Engineer: A tryptophan on one of the target's helices stands out at this site. What are we working with?

Analyst: The target is a bacterial core-binding (CB) domain-containing protein, and the binder is a nanobody. Every structure and outcome here is computed, from predictions of the interface, rather than measured.

Engineer: The target sequence is MKPDDSWVNDWRYGLVPEKEREVSGHLLGVFQDFWRWAQLDQKSKTTRQRYGGALHALGGWAVEQIAEGKASEDVYQLLVEATSGGDGPLIHLDSEEWQRELDMVCRKLYQFLVSQS

The starting nanobody is QVQLQESGGGLVQAGGSLRLSCATSTHISPNDNMAWFRQAPGKEREFVAVLLPVPGYTDYANSVKNRFTISRDNAKNTVYLQMNSLKPEDTAVYYCAATLPWRPSFADESKVNWGQGTQVTVSS

A model of the two together, with the target as the first chain:
């Protein structure tokens, strides 16, 4: 499942709705650019699902951080900070496998983010 | 706060079937993560089944695999647990649970929206 407008509707935390909608639009744009850069439409269904699940979870986590004032409202800066350490944020508390997949996707995302500077 | 209400529990003979339903008082997002848990007397609540719409993943506890099926009817805002080949050890209170679409983990119970529970009793 690749990033689309339905993800913006999912990322409704509810604390600061207008800000959340704005940053969700920016996150979606970054993830769609990443999807094209990584040529994920040309990958297996399993690979696309792994990336889609990871990016969807990361985006909602990012909206949450911004809404709570815990991270930069600059989506690009937030994503660089969240991924520059070689792992993503801890999201999959009950699945080491899913967390490893998230971390792998975040490492690839970091490569993309730094390639755009 | 979305409220979850389970129904369809009851008494059934071993080898029988039941379908549990989980409805909301308000519309749930098509991409909310949904799960079923159960708690037998004197035991901790345990995982039964999960549906993660993104990326389209389902999973089951080993004890119910191939006997239970989680499903969703978005038009009715209802999640189901089809329970086949029921055994006395399936006797428990069954709880529906939901998390926000980007929270695929049910491990942090403070972030989980729990239903009221419905009793399932399987007689031998």
């Amino acid at each position: 499942m690749k990033p689309d407008d339905s993800w913006v509707n999912d990322w409704r935390y509810g604390l600061v709705p207008e800000k959340e909608r704005e940053v969700s639009g920016h996150l979606l744009g970054v993830f769609q650019d990443f999807w094209r850069w990584a040529q994920l439409d040309q990958k297996s269904k399993t690979t696309r699902q792994r990336y889609g699940g990871a990016l969807h979870a990361l985006g909602g986590w990012a909206v949450e951080q911004i809404a709570e004032g815990k991270a930069s409202e600059d989506v690009y800066q937030l994503l660089v900070e969240a991924t520059s350490g070689g792992d993503g944020p801890l999201i999959h508390l009950d699945s080491e496998e899913w967390q490893r997949e998230l971390d792998m996707v975040c490492r690839k995302l970091y490569q993309f983010l730094v390639s755009q500077s | 706060q979305v409220q979850l209400q389970e129904s369809g529990g009851g008494l059934v003979q071993a080898g029988g079937s039941l379908r549990l339903s989980c409805a909301t008082s308000t519309h749930i997002s098509p991409n909310d993560n949904m799960a079923w848990f159960r708690q037998a007397p004197g035991k901790e609540r345990e995982f039964v089944a999960v549906l993660l719409p993104v990326p389209g993943y389902t999973d089951y506890a080993n004890s119910v695999k191939n006997r239970f099926t989680i499903s969703r009817d978005n038009a009715k805002n209802t999640v189901y647990l089809q329970m086949n080949s029921l055994k006395p050890e399936d006797t428990a209170v069954y709880y529906c649970a939901a998390t926000l679409p980007w929270r695929p983990s049910f491990a942090d119970e403070s972030k989980v929206n729990w239903g009221q529970g419905t009793q399932v009793t399987v007689s031998s």

Numbering is sequential along each chain, and the template is the best design so far. What is the expected affinity change for the serine 105 to proline variant?

Analyst: A large decrease. In the binder's CDR3 loop, Ser105 hydrogen-bonds to target Asp94. Proline has neither a hydroxyl nor a backbone NH to donate, which may be why the variant has no reliable pose.

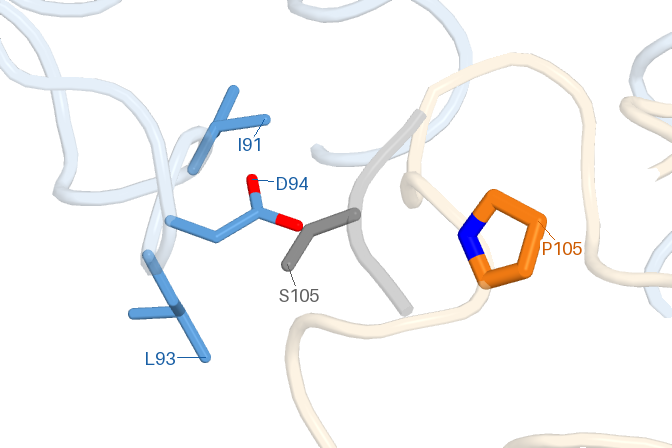
Serine 105 (gray) to proline (orange), overlaid on the template's pose, with target Ile91, Leu93 and Asp94 (blue). The close-ups each come from a single predicted structure, whose polar contacts are dashed; the text follows the consensus of the predictions, so the two can differ.

Engineer: True or false: threonine 99 to alanine strengthens predicted binding.

Analyst: False; it gets weaker. Neither residue at this CDR3 position steadily touches the target. Binder Pro55 loses its packing against target Trp98, so the effect may be indirect.

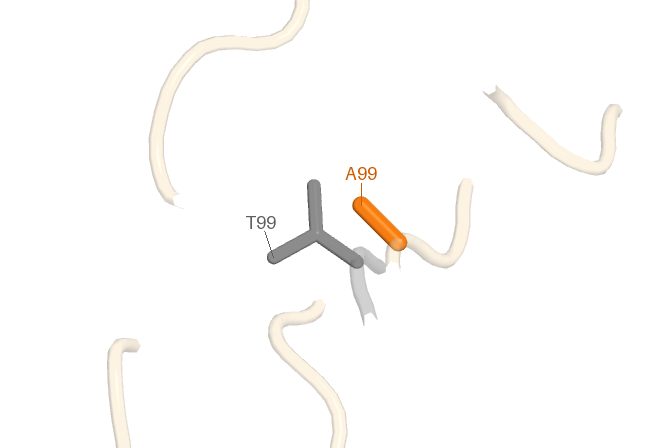
Threonine 99 to alanine, with no target residue close enough to draw.

Engineer: If we mutate glycine 56 to serine, do we lose affinity?

Analyst: No, predicted affinity is kept. Gly56 in CDR2 only grazes target Gln49, and serine makes no lasting contact. Neighbouring contacts with target Gln49 and His56 disappear, perhaps offset by new CDR3 contacts with Tyr13 and Glu64. The template keeps glycine.

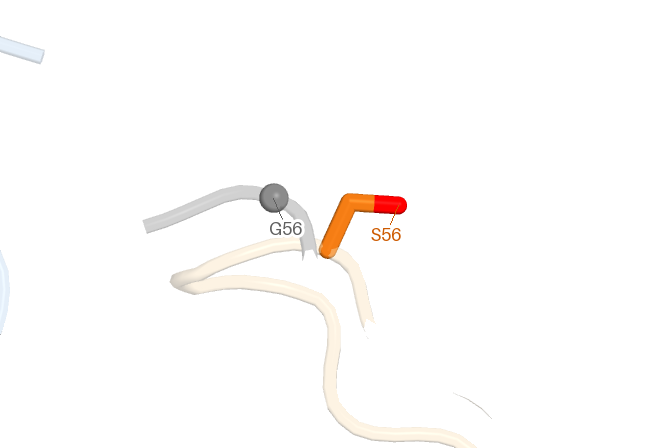
Glycine 56 to serine, with no target residue within drawing range.

Engineer: Does leucine 52 to glycine cost us anything?

Analyst: Yes, modelled binding weakens. Leu52 in CDR2 rests against target Trp98. Glycine leaves no side chain to cover that ring, a likely cause, though the variant's placement is uncertain.

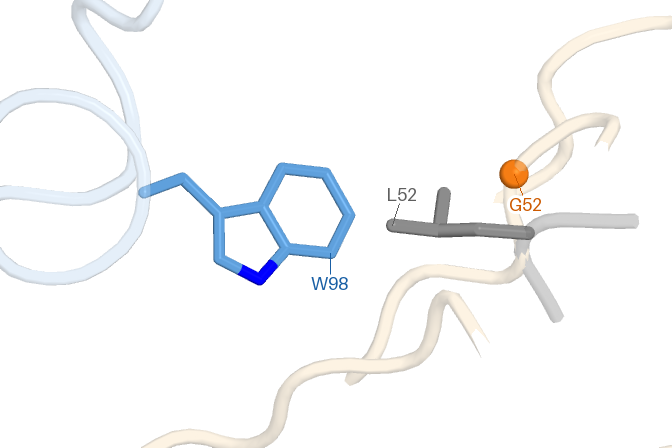
Leucine 52 to glycine, beside target Trp98.

Engineer: What affinity change is expected for serine 105 to leucine?

Analyst: A decrease, with no dependable pose. Leucine's hydrocarbon side chain cannot replace serine's hydrogen bond to target Asp94, which again suggests that this bond matters.

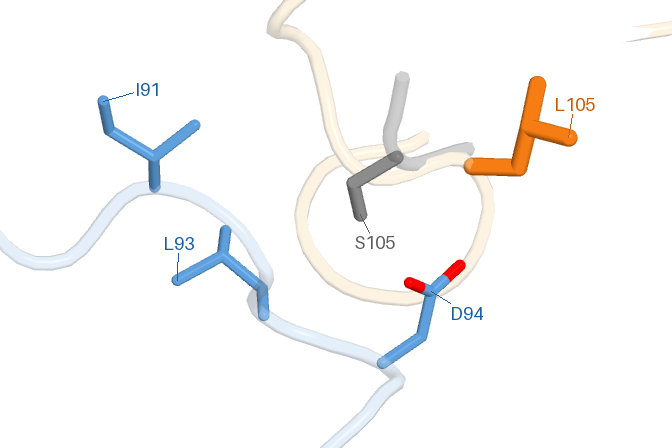
Serine 105 to leucine, overlaid on the template's pose, with target Ile91, Leu93 and Asp94.

Engineer: True or false: phenylalanine 106 to threonine strengthens binding.

Analyst: False; predicted binding gets weaker, and the pose is uncertain. Phe106 in CDR3 bonds to target Asp94 through its backbone, which threonine also has, so that contact doesn't explain the loss.

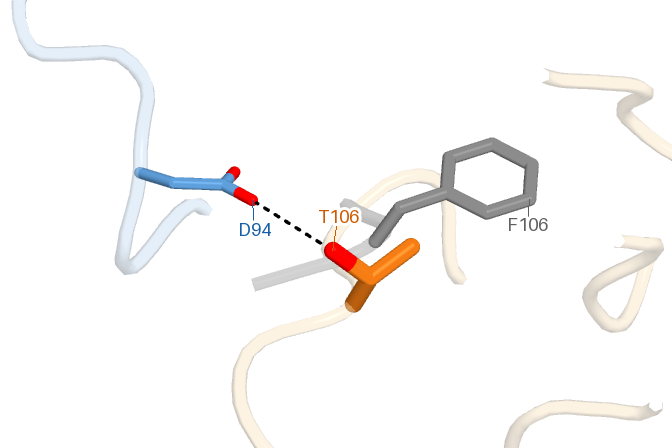
Phenylalanine 106 to threonine, near target Asp94.

Engineer: If we mutate proline 55 to asparagine, do we lose affinity?

Analyst: No, we gain a great deal in the prediction. Pro55 in CDR2 touches target Gln49, Gly53 and Trp98, with a backbone hydrogen bond to Gln49. Here asparagine keeps only the Trp98 contact, but binder Leu100, Trp102 and Pro104 gain packing against target Tyr13, His56 and Trp98, respectively. Removing the rigid proline may let CDR3 seat better. This variant becomes the template.

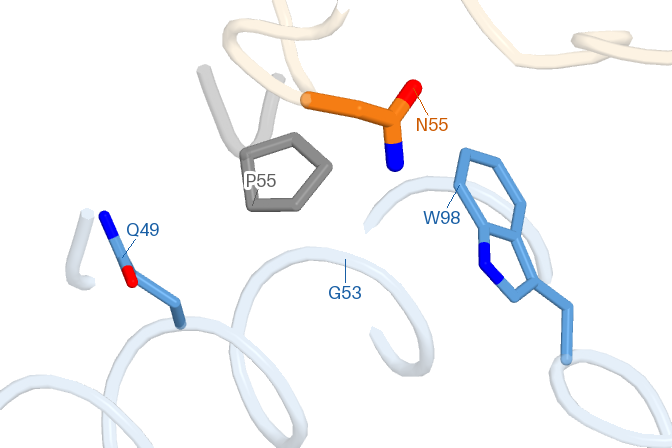
Proline 55 to asparagine, with target Gln49, Gly53 and Trp98.

Engineer: Does leucine 100 to histidine cost us any binding?

Analyst: No cost; modelled binding holds. Both side chains at this CDR3 position lie against target Tyr13, so a ring can apparently do leucine's job. The template keeps leucine.

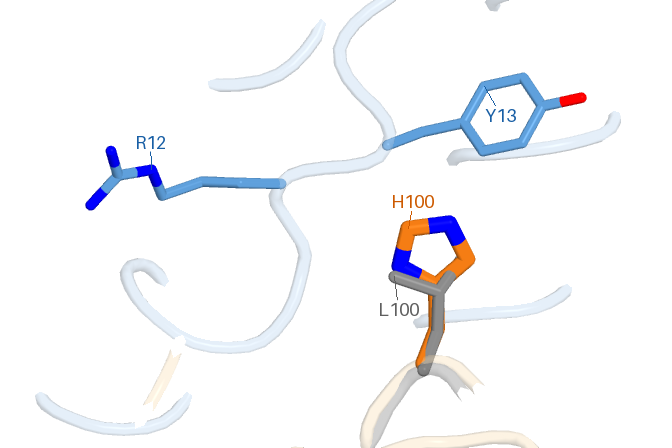
Leucine 100 to histidine, with target Arg12 and Tyr13.

Engineer: What is the expected affinity change for proline 101 to valine?

Analyst: A large decrease. Pro101 sits against target Asp10, and the valine variant cannot be placed reliably. Proline's ring restricts the backbone and may hold CDR3 in a shape that fits.

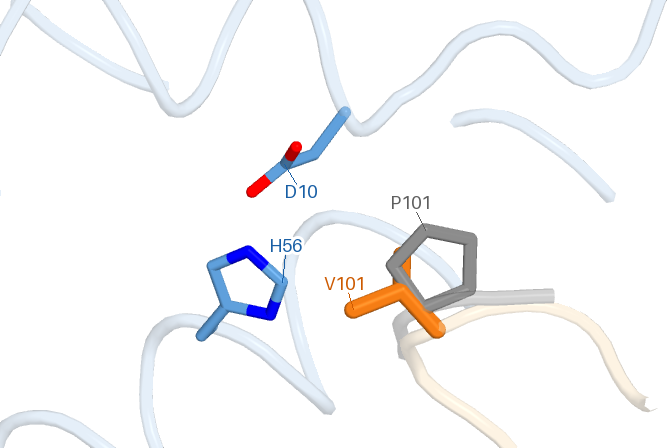
Proline 101 to valine, with target Asp10 and His56.

Engineer: True or false: tyrosine 57 to leucine strengthens binding.

Analyst: False; computed binding is essentially unchanged. Either residue at this CDR2 position leans on target Trp98, suggesting that hydrophobic surface is enough. Tyrosine stays.

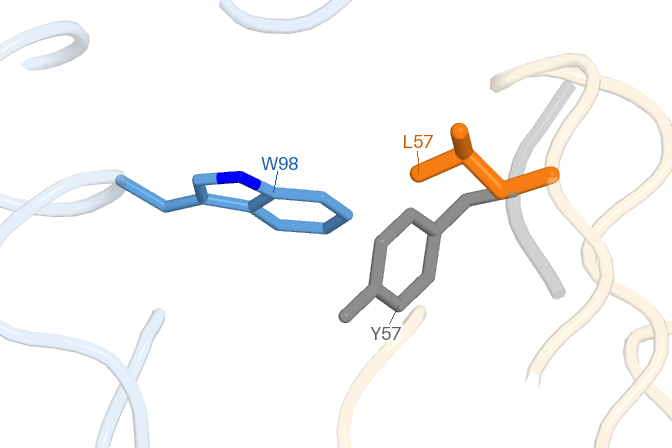
Tyrosine 57 to leucine, beside target Trp98.

Engineer: If we mutate asparagine 31 to glutamate, do we lose affinity?

Analyst: Yes, predicted affinity falls. Asn31 in CDR1 hydrogen-bonds to target Asp10. Glutamate still touches it but loses the bond, and the two negative charges probably repel.

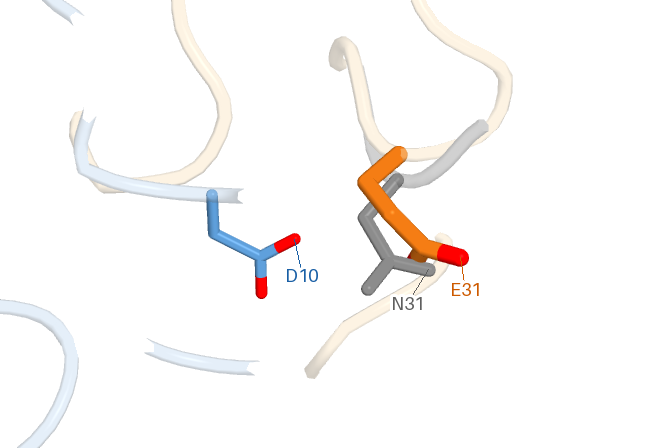
Asparagine 31 to glutamate, beside target Asp10.

Engineer: Does arginine 103 to glycine cost us anything?

Analyst: Yes, predicted binding drops sharply. Arg103 in CDR3 forms a salt bridge with target Glu64, whereas glycine merely brushes Ile91 and His92. Binder Leu100 and Trp102 also lose packing. New contacts, including a salt bridge from binder Asp32 to target Arg12, apparently cannot compensate.

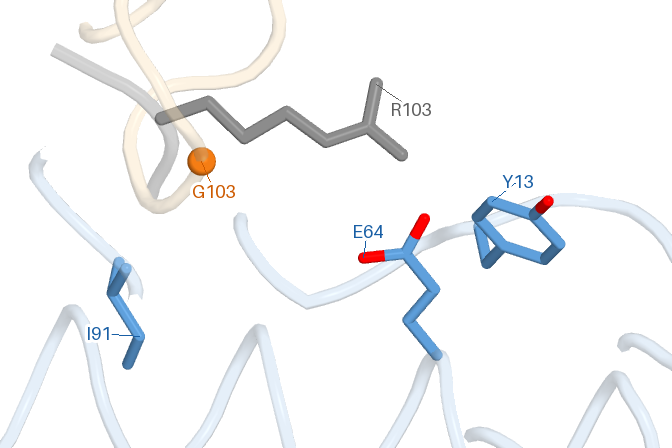
Arginine 103 to glycine, with target Tyr13, Glu64 and Ile91.

Engineer: What affinity change is expected for proline 104 to tyrosine?

Analyst: An increase. Tyrosine keeps this CDR3 position's contacts with target His92 and Trp98, and adds packing and a hydrogen bond to His56. That longer reach seems to outweigh binder Asn55 leaving target Trp98 and binder Trp102 losing its hydrogen bond to target Glu64. The mutation joins the template.

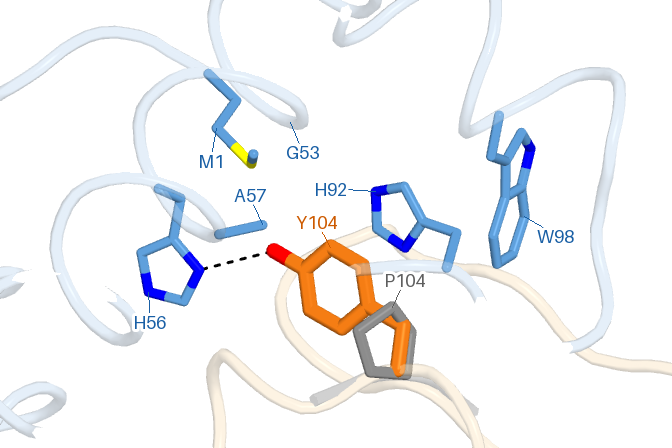
Proline 104 to tyrosine, with target residues including His56, His92 and Trp98.

Engineer: True or false: aspartate 108 to tyrosine strengthens binding.

Analyst: True, predicted binding improves. Asp108 in CDR3 hardly reaches target Leu93. Tyrosine lies against target Ile91 and Leu93 and hydrogen-bonds to the backbone of Leu90 and Ile91. A ring tipped with a hydroxyl plausibly suits this loop's greasy side chains and accessible backbone. Binder Phe106, Ala107 and Lys111 also gain contacts, while Asn31 loses some packing. This becomes the template.

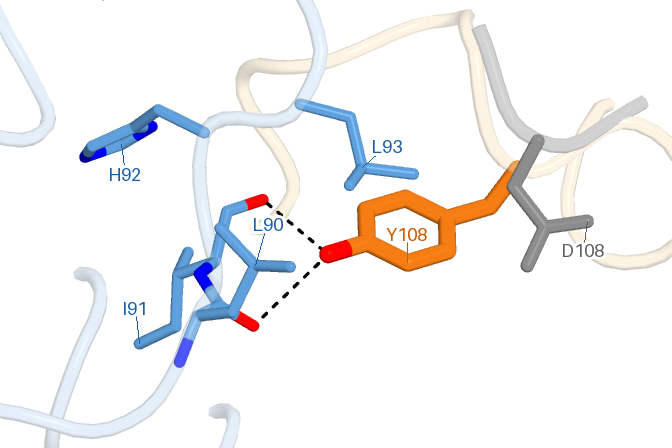
Aspartate 108 to tyrosine, with target Leu90, Ile91, His92 and Leu93.

Engineer: If we mutate serine 105 to tyrosine, do we lose affinity?

Analyst: Yes, modelled affinity falls steeply. Tyrosine presses against target Leu93 and Asp94 without serine's hydrogen bond, and binder Tyr104 loses packing against target Gly53 and His56. Despite some contacts gained elsewhere, this result, like those for proline and leucine, suggests the position needs a small donor.

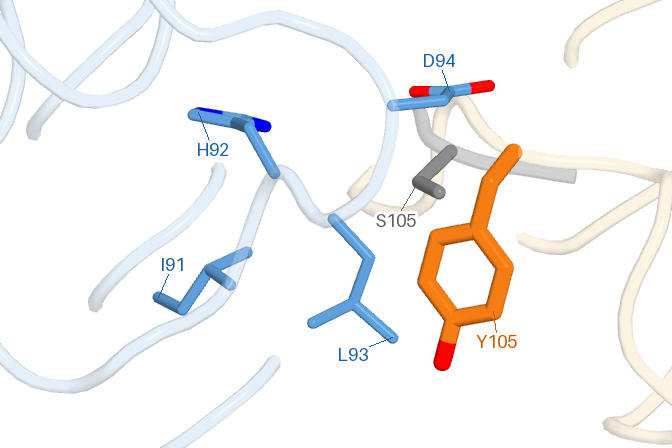
Serine 105 to tyrosine, with target Ile91, His92, Leu93 and Asp94.

Engineer: Does leucine 100 to isoleucine cost us any binding?

Analyst: Yes, the predicted loss is large. Leu100 rests on target Tyr13, while isoleucine yields no trustworthy pose. Since histidine is tolerated, the trouble may be isoleucine's branching next to the backbone.

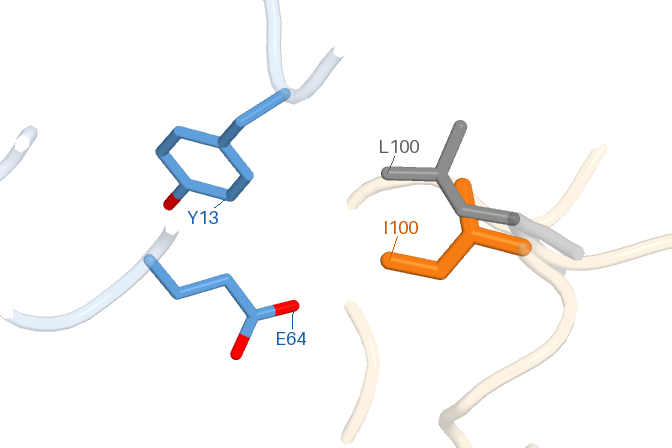
Leucine 100 to isoleucine, with target Tyr13 and Glu64.

Engineer: Which design comes out best?

Analyst: The one combining proline 55 to asparagine, proline 104 to tyrosine and aspartate 108 to tyrosine. It is predicted to bind far better than the start, with a confidently modelled interface.

Its sequence is QVQLQESGGGLVQAGGSLRLSCATSTHISPNDNMAWFRQAPGKEREFVAVLLPVNGYTDYANSVKNRFTISRDNAKNTVYLQMNSLKPEDTAVYYCAATLPWRYSFAYESKVNWGQGTQVTVSS

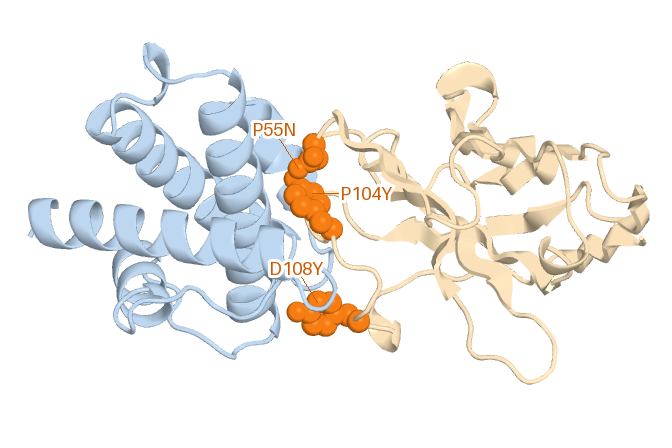
The whole final complex, with the target pale blue, the binder pale orange and the mutated side chains as orange spheres.

Engineer: So what does this target want from a binder?

Analyst: The predictions favor an interface led by CDR3: leucine or histidine at 100 against target Tyr13, proline at 101 by Asp10, arginine at 103 for Glu64, and a small serine at 105 for Asp94. Tyrosines at 104 and 108 combine packing with hydrogen bonds, at target His56 and the Leu90 to Leu93 loop. Binder Trp102 and Lys111 also make contacts, though no variant tests them.

Elsewhere, they favor a neutral donor at 31 for target Asp10, hydrophobic side chains at 52 and 57 against Trp98, and asparagine over proline at 55, whose backbone bonds to target Gln49 in the final model. On the binder, they argue against replacing Thr99 with alanine or Phe106 with threonine, and against negative charge at 31, glycine at 52 or 103, isoleucine at 100, valine at 101, and proline or bulk at 105.